# Changing a nanobody against a DUF1330 protein

The target is a DUF1330 domain-containing protein from a Rhodospirillaceae bacterium. Its site combines a helical surface with neighboring strands and loops.

Target sequence: MPAYLIADIKKIHDRDLMHEYAMAVAPMMEAAGAKRIGTSAPVEVLEGSWDSRRVVIFEFSDMTALKSFYHSEAYKPLIAMRQKASDTTLAIIEGVD

Starting nanobody (VHH): QVQLQESGGGLVQAGGSLKLSCTASGLTSDFYLMGWFRQIARKKREFVASIDNFIGVTNYLDSVKGRFIISRDDAKNTLYLQMNSLKPEDTAVYYCAAGTRPKGSRPPSGYDYWGQGTQVTVSS

The two are predicted to dock like this:
């Protein structure tokens, strides 16, 4: 069953640091088999209030692969970088075949 | 081998719009920062806009914010620059560039691959 990492980028405080994060994390996610789904276009709100600016979705082969990436020692310092550069929340959800 | 090819330049009246395209070949998932630069005659090449190929963080030259929109079509490996409300001061050769340099890369340093450029001329 595929697994999805949802990144809700609400605000970017340091765009240069956020670029640095993106350049560092991309090869790690690719090596983990992650695939970016859709565009990184701004959120278009149809109903309700959203404080989100951009939502990025990554597909992994399964939940084990996603969690192994997120909890890896290699990713840990990048979590700190992302949190310093932005107000981003991450959520995960299991998909269906 | 990475190759970048610009298109979409031309002559346009002030206040008009133009959309530049940059088609990339030989790209891998390792090209994480792409951008547009311009060279006004007798001046150094200046940064216009950038977008990373991973989460889509954008940066813009202050003088083009609100008028220019950088975007990327990941499926086509194509970078775009939508230029609105054009001014004669925007007249330049526009270059597409790509770089993989982390931390502290500043234009033009840190961009390893360059297109041949496309001329944009804005008449008053």
């Amino acid at each position: 069953m595929p697994a999805y990492l949802i990144a809700d980028i609400k605000k970017i405080h340091d765009r240069d640091l956020m670029h640095e994060y993106a350049m560092a994390v991309a090869p790690m996610m690719e090596a983990a088999g992650a695939k970016r789904i859709g565009t990184s276009a701004p959120v278009e709100v149809l109903e309700g209030s959203w404080d989100s600016r951009r939502v990025v979705i990554f597909e992994f082969s399964d939940m084990t692969a996603l969690k192994s990436f997120y909890h890896s020692e290699a990713y840990k310092p990048l979590i700190a970088m992302r949190q310093k550069a932005s107000d981003t929340t991450l959520a995960i959800i299991e998909g269906v075949d | 081998q990475v190759q970048l090819q610009e298109s979409g330049g031309g002559l346009v009246q002030a206040g008009g719009s133009l959309k530049l395209s940059c088609t990339a070949s030989g790209l891998t998932s390792d090209f994480y920062l792409m951008g547009w630069f311009r060279q006004i005659a007798r001046k150094k090449r200046e940064f216009v806009a950038s977008i990373d190929n991973f989460i889509g963080v954008t940066n813009y030259l202050d003088s083009v914010k609100g008028r220019f929109i950088i975007s990327r079509d990941d499926a086509k490996n194509t970078l775009y620059l939508q230029m609105n409300s054009l001014k004669p001061e925007d007249t330049a050769v526009y270059y597409c560039a790509a770089g993989t340099r982390p931390k502290g890369s500043r234009p033009p340093s840190g961009y390893d691959y360059w297109g041949q450029g496309t001329q944009v001329t804005v008449s008053s």

All structures and outcomes here are computed rather than measured, with binding predicted from how a model scores the interface. Numbering is sequential along each chain, with no antibody scheme. Each round alters the working design, the best so far.

Initially, the binder's CDR2 loop sets Phe54, Ile55 and Val57 against a largely nonpolar patch around target Met18 and Ala22.

## Asp52 to Gln, Gly56 to Ser

What do two larger CDR2 residues do? Computed binding goes down. Asp52 rests on target Ala22, and Gly56 grazes target Ser40 and Arg54. Crowding is possible, but the variant cannot be placed reliably, and neither change is isolated.

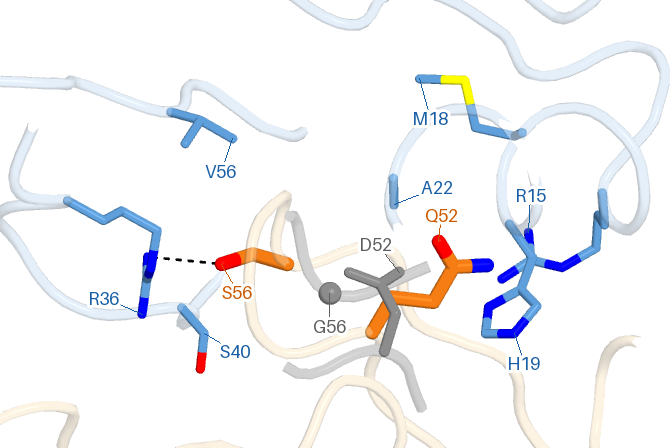
Asp52 to Gln and Gly56 to Ser, old side chains gray and new orange, with target residues including Ala22 and Ser40 in blue. Only one of the repeated predictions is pictured each time, with dashes for its possible hydrogen bonds; the description keeps to bonds found in a majority of the models.

## Tyr32 to Trp

Does a bigger ring in CDR1 matter? The score holds about level, so Tyr32 stays. Tyrosine only brushes target Met23, while tryptophan lies against Met23 and Ala26. Contacts lost elsewhere, with target Ala22 and Ile12, may offset that gain.

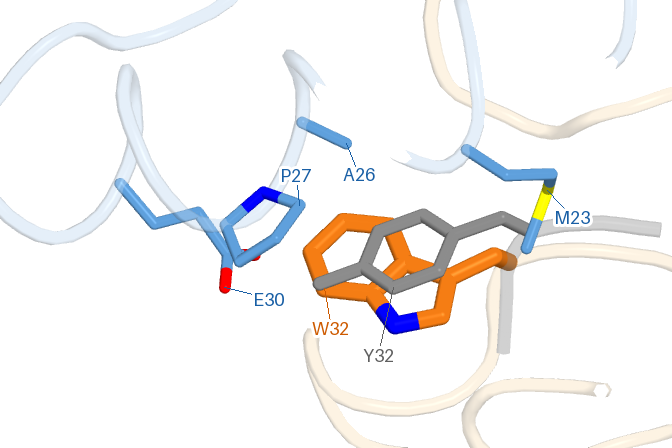
Tyr32 to Trp, beside target Met23 and Ala26.

## Ser105 to Tyr

How does an aromatic residue fare here in CDR3? It is superior by the score and joins the working design. Serine has no lasting partner, whereas tyrosine lies against target Asp16 and His19 and hydrogen-bonds to Asp16. Its long, hydroxyl-tipped ring seems to suit this polar stretch of helix, even though binder Asp52 and Val57 lose some packing.

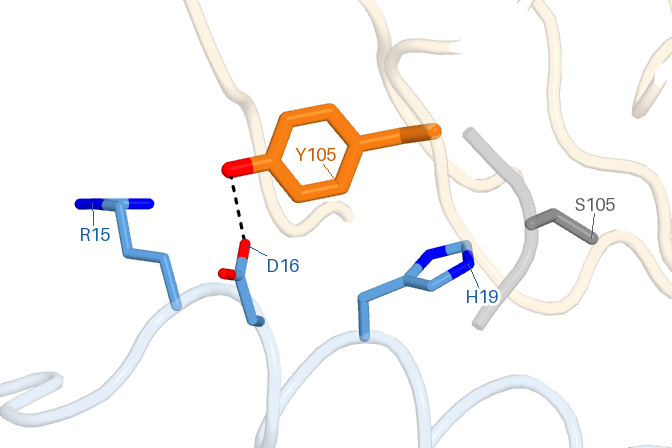
Ser105 to Tyr near target Asp16 and His19, with the old binder overlaid on the new pose.

## Tyr105 to Gln

What if an amide takes the ring's place? Computed binding falls. Glutamine can form hydrogen bonds, yet it keeps none of tyrosine's contacts with target Asp16 and His19, perhaps because it is shorter and more flexible.

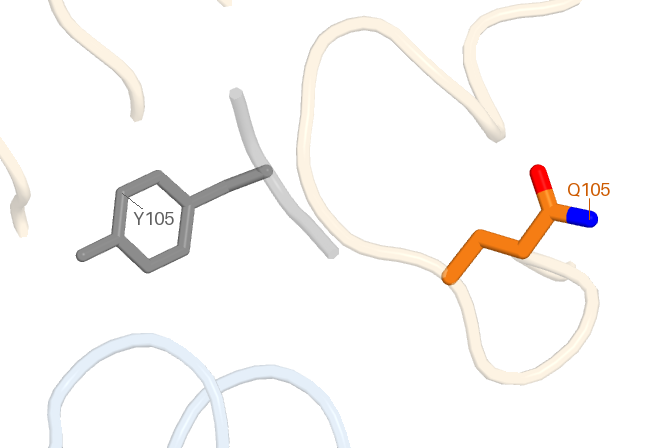
Tyr105 to Gln, with the old binder overlaid on the new pose.

## Val57 to Thr, Arg101 to Trp

How do these CDR2 and CDR3 changes combine? The pair is inferior by the score. Trp101 settles on target Ala26 and Pro27, where arginine hardly met the helix. However, Thr57 trades valine's nonpolar contacts with target Ile12 and Met18 for His19. That trade may be costly, though either change could be responsible.

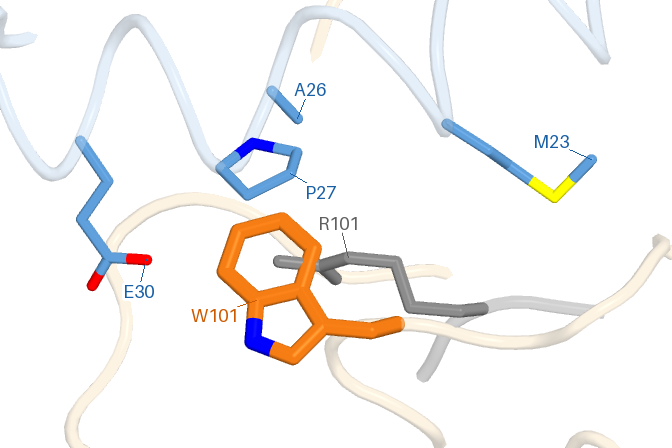
Arg101 to Trp, beside target Met23, Ala26 and Pro27.

## Val57 to Tyr, Tyr105 to Asn

What happens when CDR2 gains a ring and CDR3 gives one up? Computed binding drops steeply. The old residues meet target Ile12 and Met18 (Val57) and Asp16 and His19 (Tyr105). The variant has no dependable placement, so its contacts cannot explain the drop.

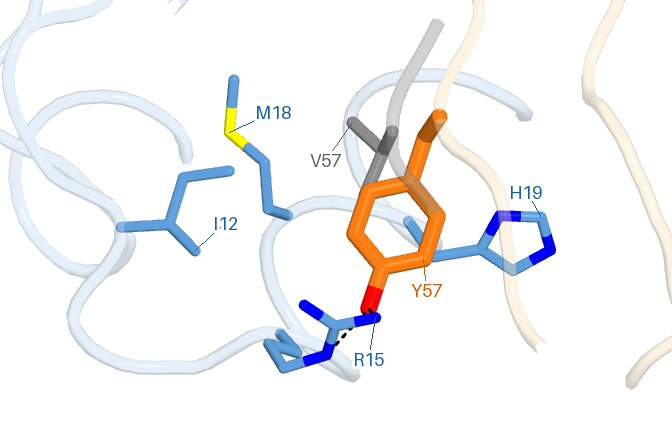
Val57 to Tyr, among target Ile12, Arg15, Met18 and His19.

## Asp30 to Glu, Phe31 to Arg

Does altering CDR1's charges make a difference? Computed binding is essentially unchanged, and neither change is kept. Binder Asp30 sits near the like-charged target Glu30, while its replacement has no stable contact. Arg31 forms a salt bridge with that target glutamate and touches Pro27, but phenylalanine's packing on target Ala26 and Glu30 is gone. The effects may cancel.

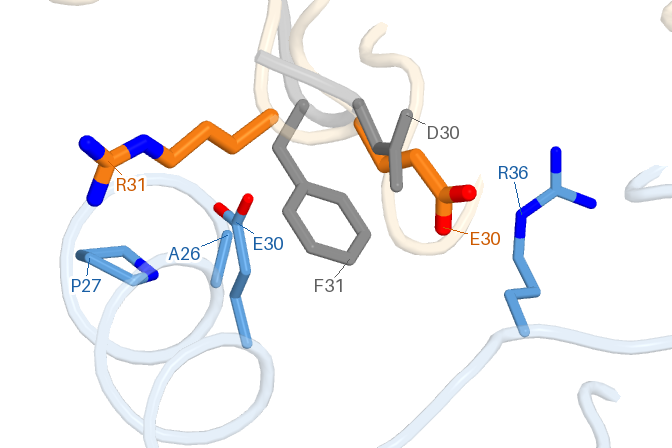
Asp30 to Glu and Phe31 to Arg, near target Ala26, Pro27 and Glu30.

## Asp52 to Leu

How does a nonpolar residue fare at this CDR2 position? It is far inferior by the score. In the working design, Asp52 lies against target Met23. Leucine might seem a natural partner for methionine, but the model finds no convincing arrangement. Aspartate's compact, polar side chain may help shape the loop.

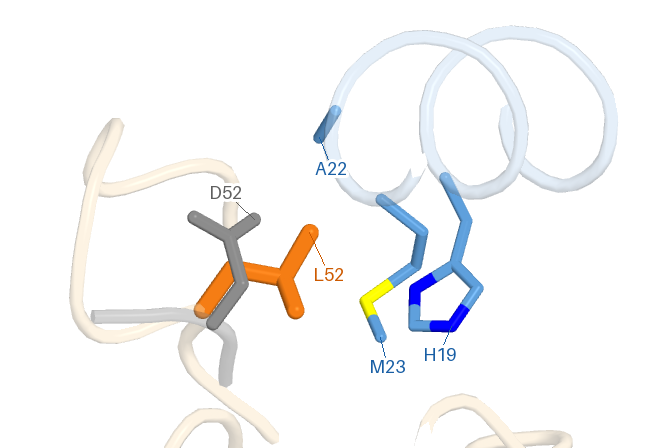
Asp52 to Leu, near target His19, Ala22 and Met23.

## Asp52 to Arg, Pro102 to Asp

What about reversing that charge and adding an acid to CDR3? Computed binding goes down sharply. Asp52 contacts target Met23, and Pro102 skims target His19 and Met23. The new complex is too uncertain to interpret, although every replacement of Asp52 so far shares that problem.

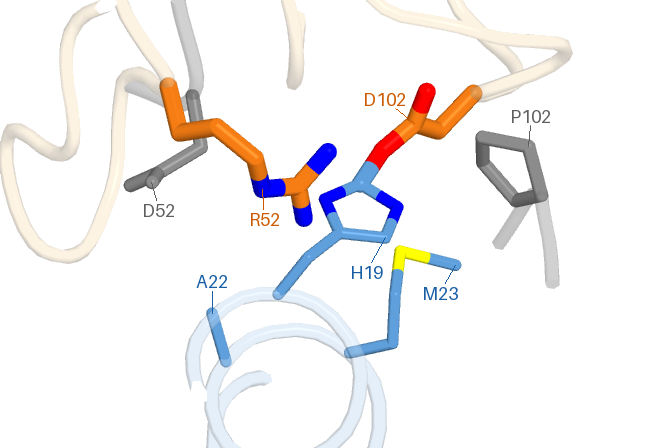
Asp52 to Arg and Pro102 to Asp, near target His19, Ala22 and Met23.

## Ile55 to Tyr

Does the nonpolar patch accommodate another CDR2 ring? The variant is inferior by the score. Isoleucine nestles among target Ile9, Met18, Ala22 and Val56. Tyrosine loses Ala22, reaches target Tyr21 and Phe58, and hydrogen-bonds to Tyr21. Fitting a bulky, partly polar group here may cost more than the new contacts return.

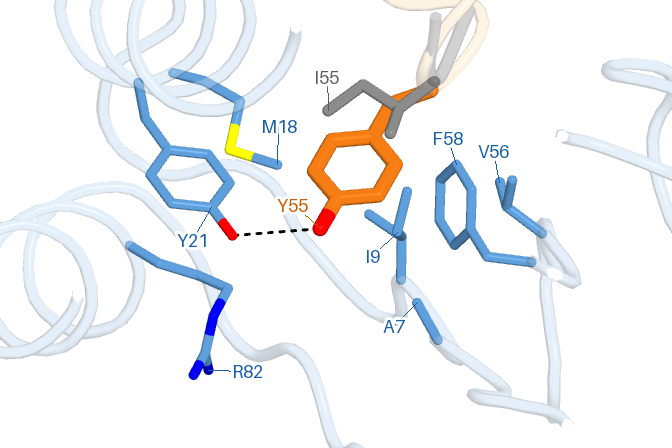
Ile55 to Tyr, among target Ile9, Met18, Tyr21, Val56 and Phe58.

## Phe31 to Leu, Leu33 to Tyr

What comes of shifting a ring along CDR1? The score is about the same, and the working design stands. Tyr33 keeps leucine's contact with target His19 and adds Met23, which binder Tyr32 also meets. Leu31 gives up phenylalanine's contacts with target Ala26 and Glu30, possibly balancing those gains.

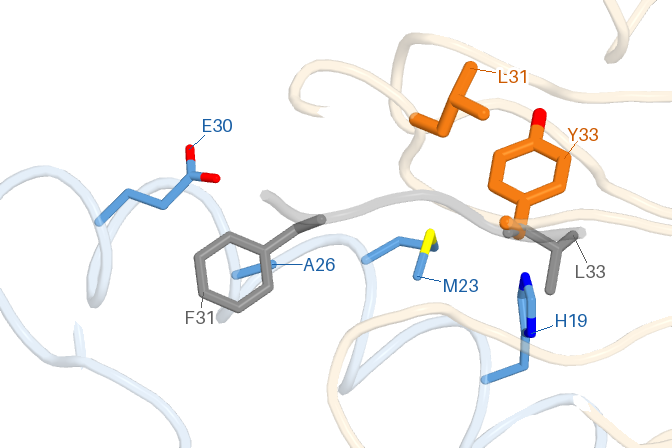
Phe31 to Leu and Leu33 to Tyr, along target His19, Met23, Ala26 and Glu30.

## Tyr105 to Val

Can a small nonpolar residue serve at this CDR3 position? Computed binding declines. Valine still touches target His19, but it has no hydroxyl and loses both the packing and the hydrogen bond with target Asp16.

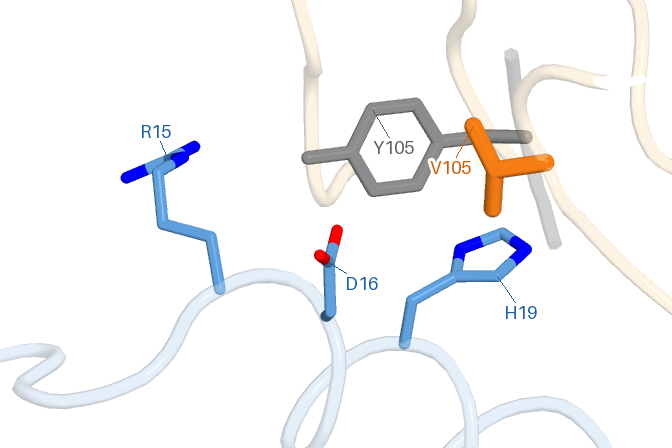
Tyr105 to Val, near target Arg15, Asp16 and His19.

## Tyr105 to Glu

How does an acid compare? Glutamate is inferior by the score. It holds neither target Asp16 nor His19, and the negative charge of Asp16 may repel it.

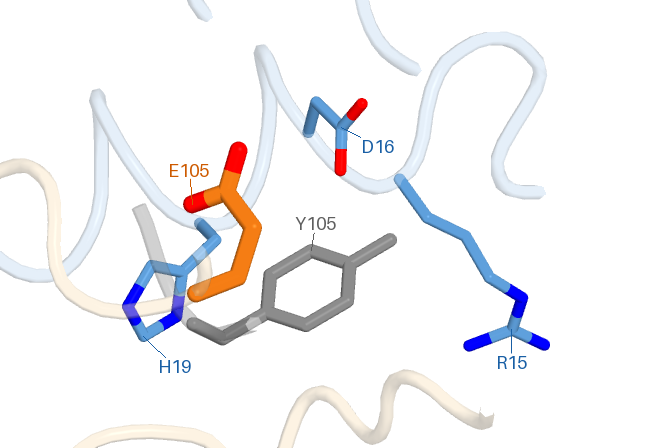
Tyr105 to Glu, beside target Arg15, Asp16 and His19.

## Leu33 to Val

What does shortening this CDR1 side chain do? Computed binding goes up, and Val33 is carried forward. Both residues touch target His19, so the explanation may lie next door. Binder Tyr32 now rests on target Met23 and Ala26, while binder Phe31 leaves Ala26. The smaller residue plausibly lets the loop settle differently.

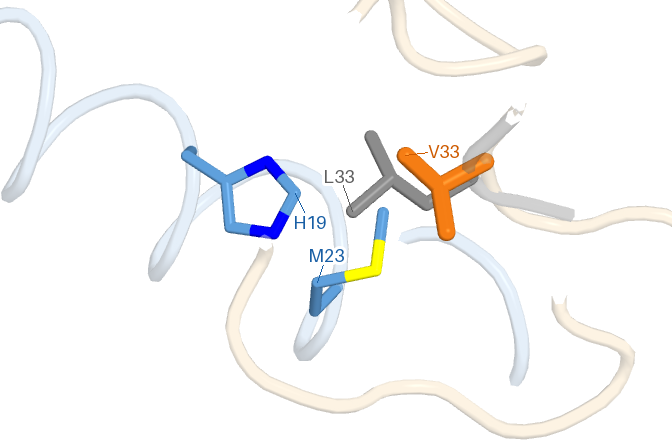
Leu33 to Val, beside target His19 and Met23.

## Lys103 to Gly

Does CDR3 need this side chain? Computed binding stays roughly where it was, so the change is not adopted. The hydrogen bond to target His19 comes from the backbone and survives with glycine. Elsewhere, the binder gains a contact with target Met23 and loses others with His19 and Ile12.

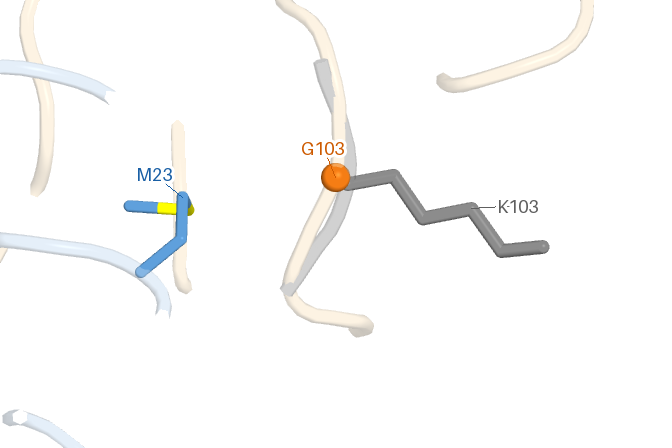
Lys103 to Gly, near target Met23.

## Gly104 to Ser

What if the next CDR3 residue gains a side chain? The two designs are comparable by the score, and Gly104 remains. Either residue only grazes target His19. Binder Val33 and Val57 each lose a contact, at no evident cost.

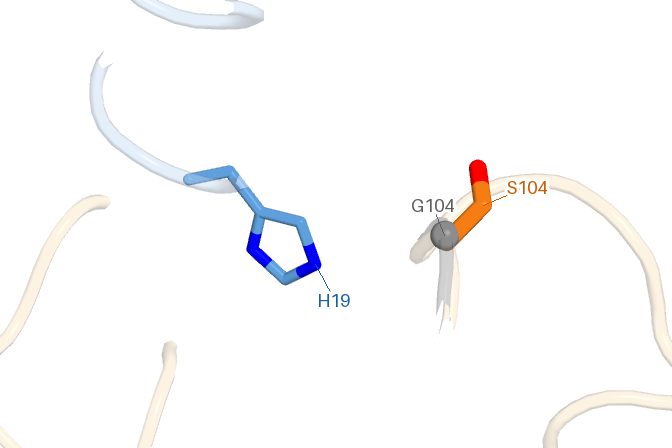
Gly104 to Ser, near target His19.

## Tyr105 to Thr

Can a shorter side chain with a hydroxyl do tyrosine's job? It is markedly inferior by the score. Threonine touches and hydrogen-bonds to target His19 but misses Asp16. Binder Tyr32 also leaves target Met23, among other shifts, suggesting effects beyond CDR3.

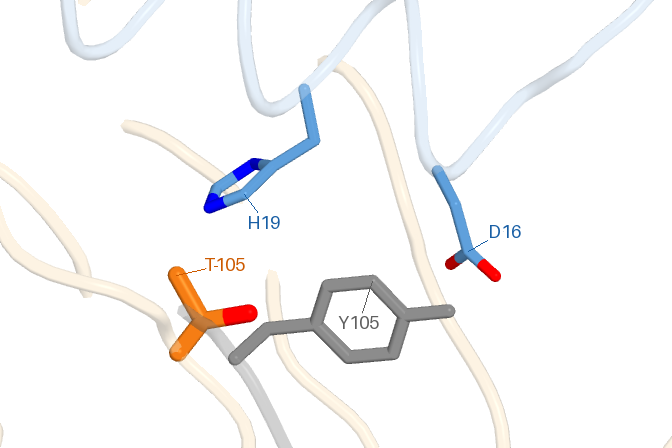
Tyr105 to Thr, beside target Asp16 and His19.

## Gly99 to Met, Lys103 to Gly

How do these CDR3 changes fare together? Computed binding rises, and both enter the working design. Neither residue at 99 has a stable target contact, and Gly103 retains the backbone hydrogen bond to target His19. Binder Pro102 gains target Pro27, while binder Val33 moves from His19 to Met23. Since Gly103 alone is neutral, Met99 appears to matter, by itself or with Gly103, perhaps by reshaping the loop.

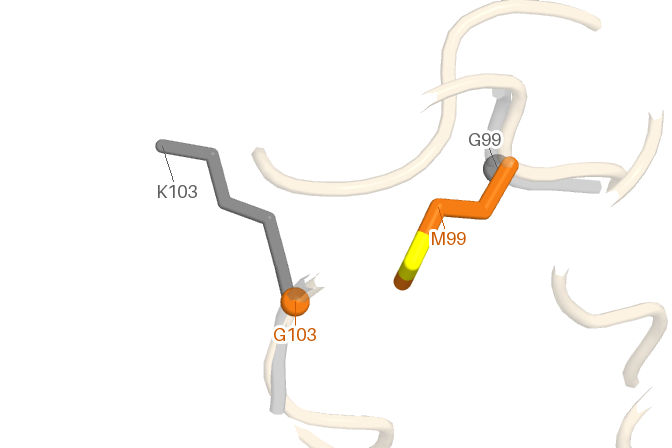
Gly99 to Met and Lys103 to Gly in the binder.

## Tyr105 to Asp

What does a short acid do in this CDR3? Computed binding falls a long way. Aspartate loses tyrosine's contacts with target Asp16 and His19, possibly through short reach and charge repulsion. Despite some new contacts elsewhere, the hydrogen bonds from binder Tyr32 to target Glu30 and from binder Gly103 to His19 also vanish.

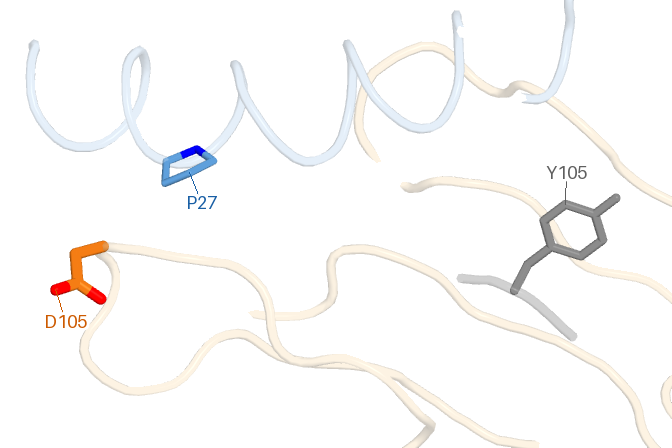
Tyr105 to Asp, with target Pro27 drawn and the old binder overlaid on the new pose.

## The final design and what the target wants

The best design carries Leu33 to Val, Gly99 to Met, Lys103 to Gly and Ser105 to Tyr. It is far superior to the start by the score, and its interface is predicted with confidence.

Final sequence: QVQLQESGGGLVQAGGSLKLSCTASGLTSDFYVMGWFRQIARKKREFVASIDNFIGVTNYLDSVKGRFIISRDDAKNTLYLQMNSLKPEDTAVYYCAAMTRPGGYRPPSGYDYWGQGTQVTVSS

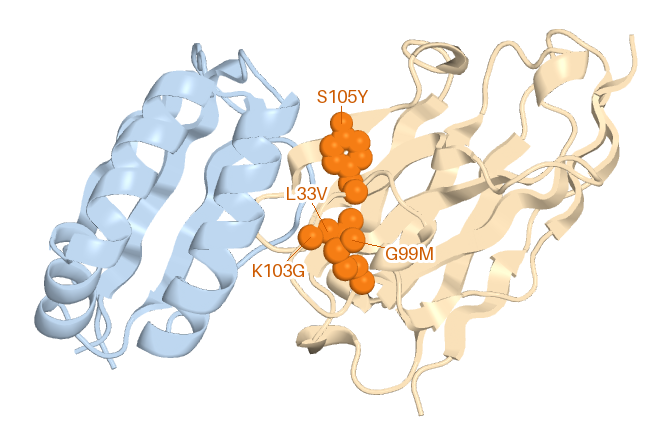
The final complex, target pale blue and binder pale orange, with side chains that differ from the start as orange spheres.

The predictions favor a nonpolar CDR2 core. Binder Phe54, never varied, covers target Ala22, Val25, Ala26, Met29 and Phe58, while binder Ile55 and Val57 meet target Met18. Polar links surround it: binder Thr58 to target Arg15, Arg72 to target Ser40, and Asp74 to target Arg36.

Along the helical surface, they favor tyrosine at binder position 105, the only residue tried that is seen to reach both target Asp16 and His19. They also favor a small nonpolar Val33 beside Tyr32, and Met99 paired with Gly103, with Pro102 resting on target Met23 and Pro27.

The predictions argue against shorter or acidic residues at binder position 105, tyrosine at 55, and replacing Asp52. Replacing Val57 also looks unfavorable, though it is only tested in pairs. An added ring contact, hydrogen bond or salt bridge does not by itself raise computed binding.